The starting design is an 86-residue helical minibinder that lies against molybdenum cofactor cytidylyltransferase from Hyphomicrobiales.

Starting design: MIEKIKKEILEHLKFYYETFAKKYPESIQGKIMLGIVAVYKLKLETAGEDEEKLKEILKDLKKMKDEYDKKGLNFKELYKKFLKKQ

Target sequence: MGMKVAIAVLAAGRSTRMGSFNKLLSRFGEVPLVQLSITQAIAAGRGPVFLVTGHMADEIREAISGFPVTIVHNSEYASGLSSSIRTALRVIPDDCAGVLIHLADMPLVTEIDIAAISDAFICNEGGVVVRATACGKPGNPVVLPRSLFSELSLLEGDTGARGLIAASEIPVIDVEIGRAASYDVDTPEALEAAGGFRPSR

Helix 2 of the binder makes most of the contacts, running from target G66 and F67, past L36 and Q40, to the loop holding P107, L108 and T110. Helix 3 touches target I112. All structures and outcomes here are computed rather than measured, with each change in binding reflecting how a structure prediction model rates that variant's interface. Each round edits the working design, the best one so far.

What does L42K, in binder helix 2, do to the starting design?

Prediction: Modelled binding is greatly reduced. The leucine rests against target F28, P107 and L108, and with lysine there the binder can no longer be placed reliably. Burying a charge in this nonpolar patch is the likely cost. The leucine stays.

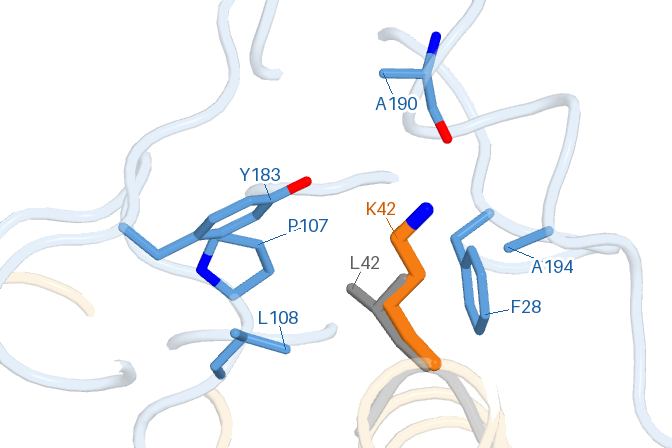
L42K is laid onto the earlier pose near target F28, P107 and L108, with the old side chain gray, the new one orange and target residues blue. Each close-up shows one of several predicted models, with close polar atoms joined by dashes; only those that persist from model to model count as bonds in the text.

What happens when I28T and T46M are made together, toward opposite ends of helix 2?

Prediction: The pair improves predicted binding. Binder I28 touches target G66, whereas the threonine meets P68. Binder T46 only grazes target L108 and R179, while the longer methionine settles against L108 and Y183, although binder K43 loses its packing against L108. Better nonpolar coverage may explain the gain, but neither edit is tested alone. Both enter the working design.

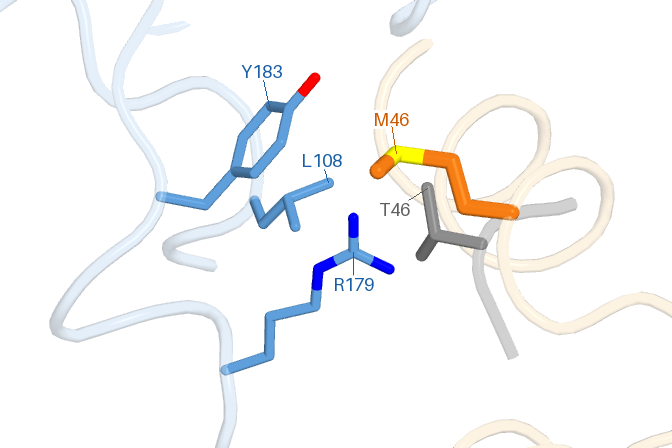
T46M is shown with target L108, R179 and Y183.

How does the working design respond to G35A with M46N, both in helix 2?

Prediction: Computed binding is sharply reduced. Binder G35 had made a backbone hydrogen bond to target Q40, and M46 had lain against target L108 and Y183; the variant has no dependable pose. An added methyl may crowd the close approach at 35, or a polar amide may suit the surface at 46 poorly. The effects cannot be separated, and both edits are dropped.

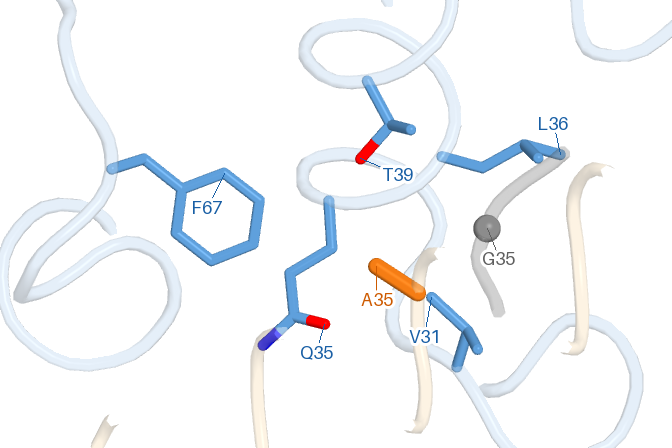
G35A is shown among target V31, Q35, L36, T39 and F67.

What about L34K, in the same helix?

Prediction: Predicted binding is essentially unchanged. Lysine keeps the leucine's contact with target V31 and adds a salt bridge to E30. Its hydrocarbon stem can plausibly stand in for leucine, while an ion pair exposed to water often adds little. The working design keeps L34.

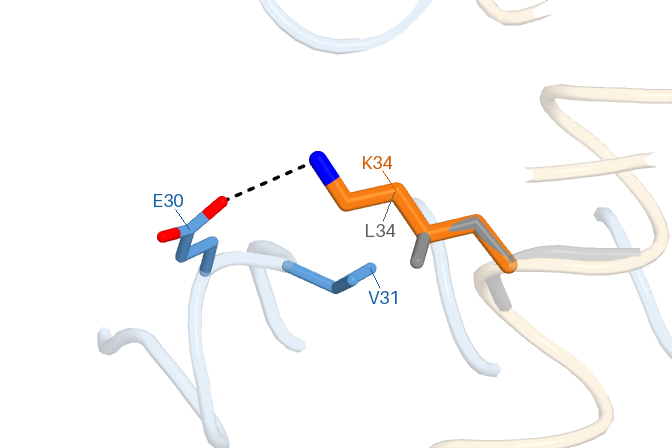
L34K appears beside target E30 and V31.

One helical turn along, what follows from A38G?

Prediction: There is a large reduction in modelled binding. The alanine's methyl group sits against target V31, and without it the binder's position becomes uncertain. Glycine probably both leaves a gap and loosens the helix. Alanine is retained.

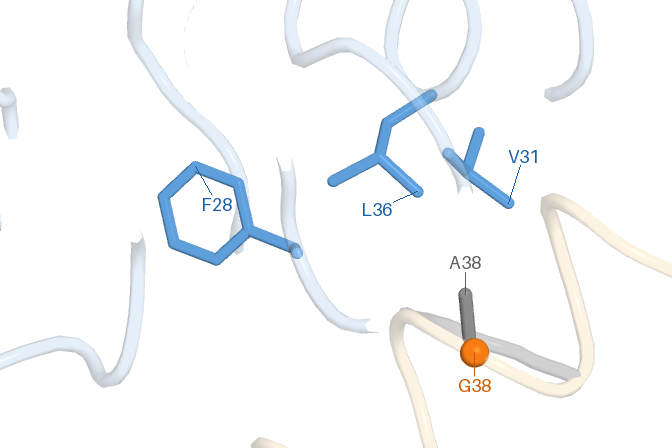
A38G is laid onto the earlier pose near target F28, V31 and L36.

In helix 3, what is the effect of D60N?

Prediction: Binding is predicted to be reduced. Binder D60 touches target I112 and lies near the like-charged D113. Asparagine keeps the I112 contact and removes that apparent repulsion, and binder K43 regains its packing on target L108. These contacts do not explain the loss. The aspartate stays.

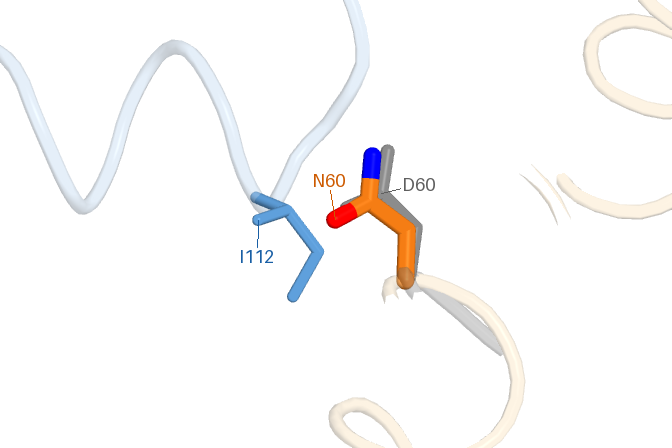
D60N is shown next to target I112.

How does E56K, also in helix 3, fare?

Prediction: Computed binding is improved. The glutamate has no lasting partner on the target, whereas lysine forms a salt bridge with target D113. Offering this acidic residue an opposite charge is the likely benefit, and K56 joins the working design.

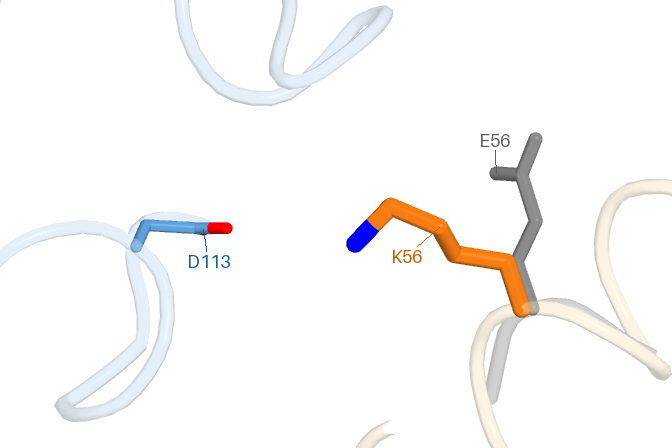
E56K is shown with target D113.

Farther along helix 3, what does E67R do?

Prediction: It reduces predicted binding. Binder E67 forms a salt bridge with target R46. Arginine instead pairs with target E111 and hydrogen-bonds to the backbone of A43 and A44, but it puts a positive charge beside R46. Binder K53 also ends up near the like-charged target R179. The new bonds apparently fail to repay these costs, so E67 remains.

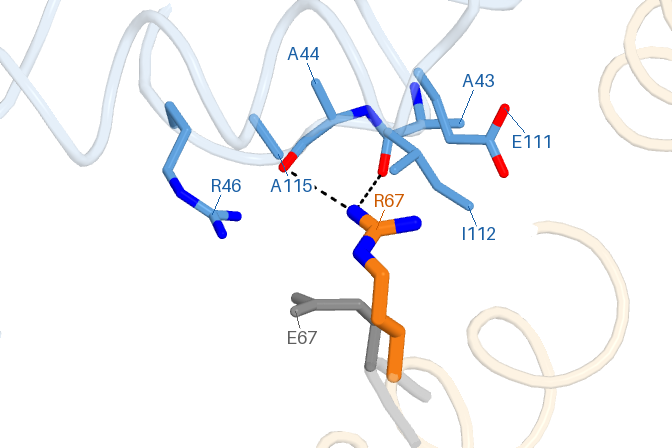
E67R appears with target A43, A44, R46 and E111.

With K56 now in the binder, what comes of trying L34K again?

Prediction: Modelled binding stays about the same. Either side chain touches target V31, but this time lysine makes no salt bridge, and binder K53 comes near target R179. Both tests suggest that position 34 tolerates a charge while the V31 contact survives. The edit is not carried forward.

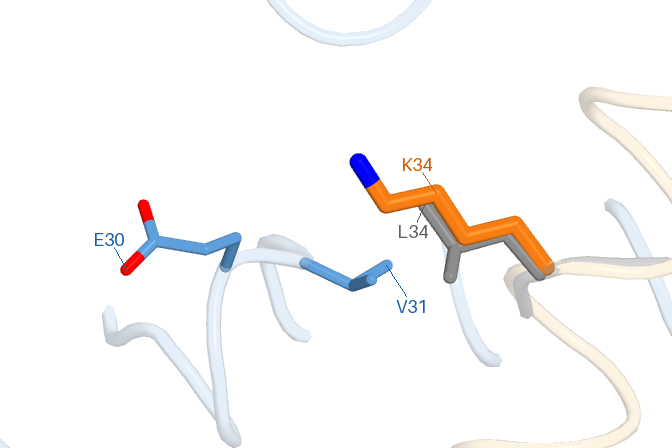
L34K is drawn with target E30 and V31.

What if the charge of a helix 4 residue is reversed with K80E?

Prediction: Computed binding is effectively unchanged. Neither residue makes a persistent contact with the target, so the charge here probably matters little to the interface. The working design keeps K80.

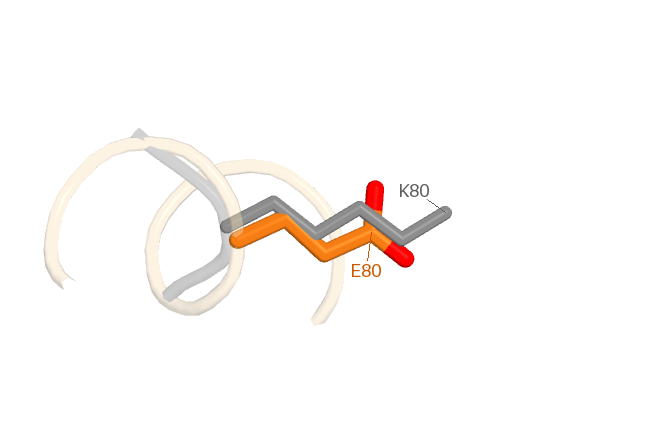
K80E is shown with no target residue close enough to draw.

Back in helix 2, how does Y40N turn out?

Prediction: Predicted binding is reduced. The tyrosine leans on target T110, while the shorter asparagine finds no regular partner. Binder I36 also loses its contact with target A43. Binder K43 gains a salt bridge to target D113, but that seems too little to replace the lost packing. Tyrosine stays.

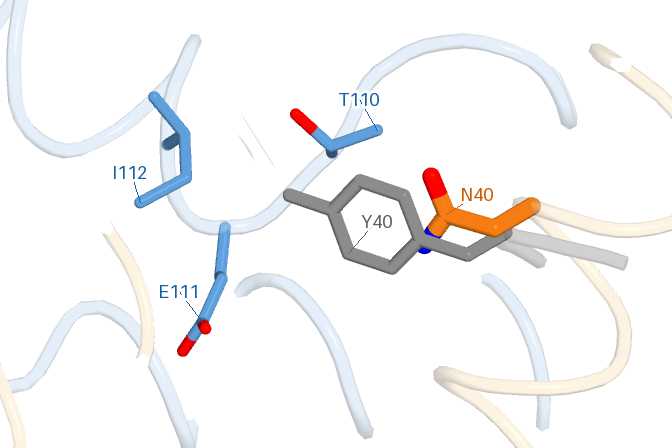
Y40N is shown near target T110, E111 and I112.

What happens with E45Y, farther along that helix?

Prediction: This edit improves modelled binding. The glutamate only brushes target R198, whereas tyrosine lies against A194 and F197. Elsewhere, binder L10 gains contact with target P199, and binder A38 with target F28 and V31, while binder I32 and L42 lose target T39 and A194, respectively. The ring plausibly extends the nonpolar interface toward the target's C-terminal end. Y45 enters the working design.

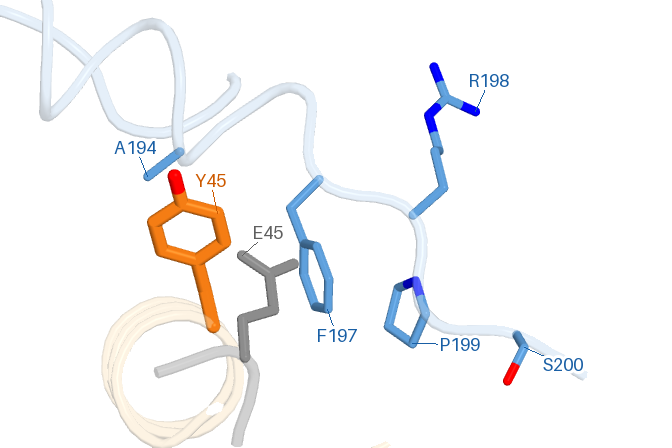
E45Y appears with target A194, F197, R198 and P199.

What results from combining K31R and I36E in helix 2?

Prediction: Computed binding is about unchanged, though the binder adopts a different pose. Before, binder K31 touches target F67 and binder I36 touches target A43. Now the arginine rests on target L108 and T110, hydrogen-bonds to the backbone of L108 and I177, and pairs with D113, while the glutamate skims target F28 and G29. Because the whole arrangement differs, this says little about either edit in the original pose. Neither is kept.

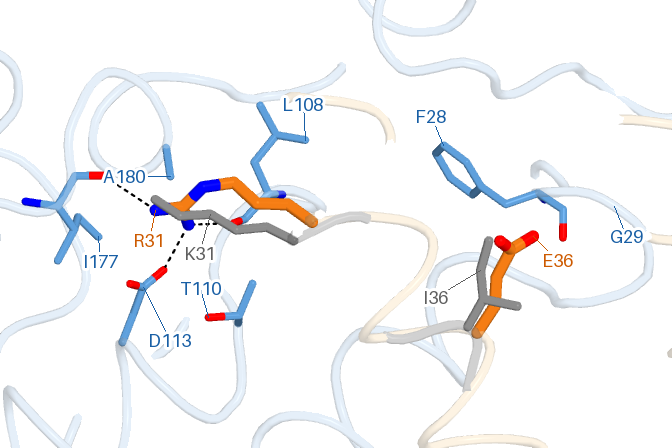
K31R and I36E are shown with the old binder laid onto the new pose, near target F28, L108, T110 and D113.

How does helix 2 respond to L42Q?

Prediction: Predicted binding is strongly reduced. In the working design, the leucine nestles among target F28, P107, L108 and L191; with glutamine, no convincing placement emerges. Since neutral glutamine and charged lysine both fare so badly, the patch seems to need a nonpolar side chain, and being uncharged is not enough. L42 is retained.

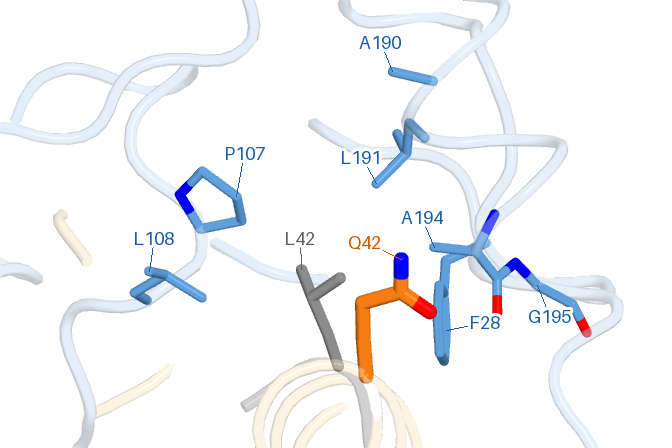
L42Q is laid onto the earlier pose among target F28, P107, L108 and L191.

And what does K41A do at the neighbouring position?

Prediction: Modelled binding is reduced. Lysine touches target F28, and alanine touches both F28 and P199. However, binder A38 loses target V31, and binder L44 loses target P199. The longer side chain may help seat this stretch of helix, and the working design keeps it.

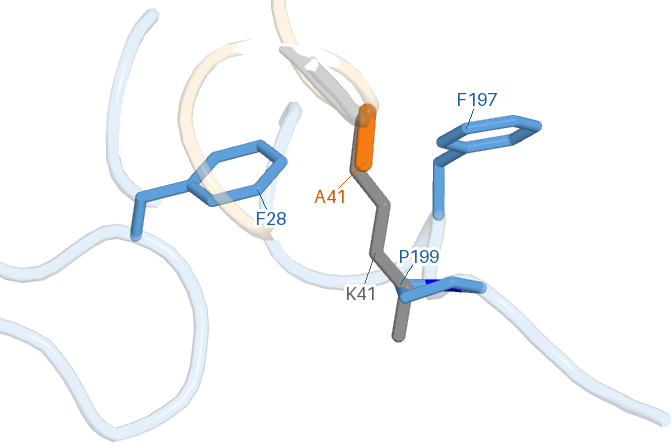
K41A is shown with target F28, F197 and P199.

The best design overall carries I28T, E45Y, T46M and E56K, and its predicted binding is greatly improved over the start, with a confidently modelled interface.

Final design: MIEKIKKEILEHLKFYYETFAKKYPESTQGKIMLGIVAVYKLKLYMAGEDEEKLKKILKDLKKMKDEYDKKGLNFKELYKKFLKKQ

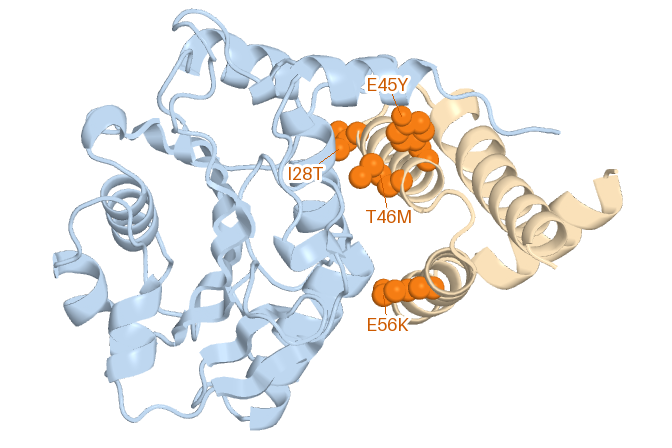
The whole final complex is shown with the target pale blue, the binder pale orange and the side chains that differ from the start as orange spheres.

Against this target, the predictions favor a binder whose helix 2 presents a closely fitted, largely nonpolar face. Leucine at 42 fills the patch around target F28, P107 and L108, and alanine at 38 fits against target V31. Tyrosines at binder 40 and 45 cover target T110 and the A194 and F197 surface, respectively, and lysine is preferred to alanine at 41. Binder T28, G35 and M46 belong to the favored set too, though the evidence for them comes only from paired edits.

On helix 3, the predictions favor complementary charges, with binder K56 facing target D113 and binder E67 facing target R46. They also prefer aspartate to asparagine at 60, despite the like charge nearby. Binder positions 34 and 80 tolerate the substitutions tried. The choices to avoid are a polar or charged residue at 42, glycine at 38, G35A combined with M46N, shortened side chains at 40 or 41, and a charge reversal at 67.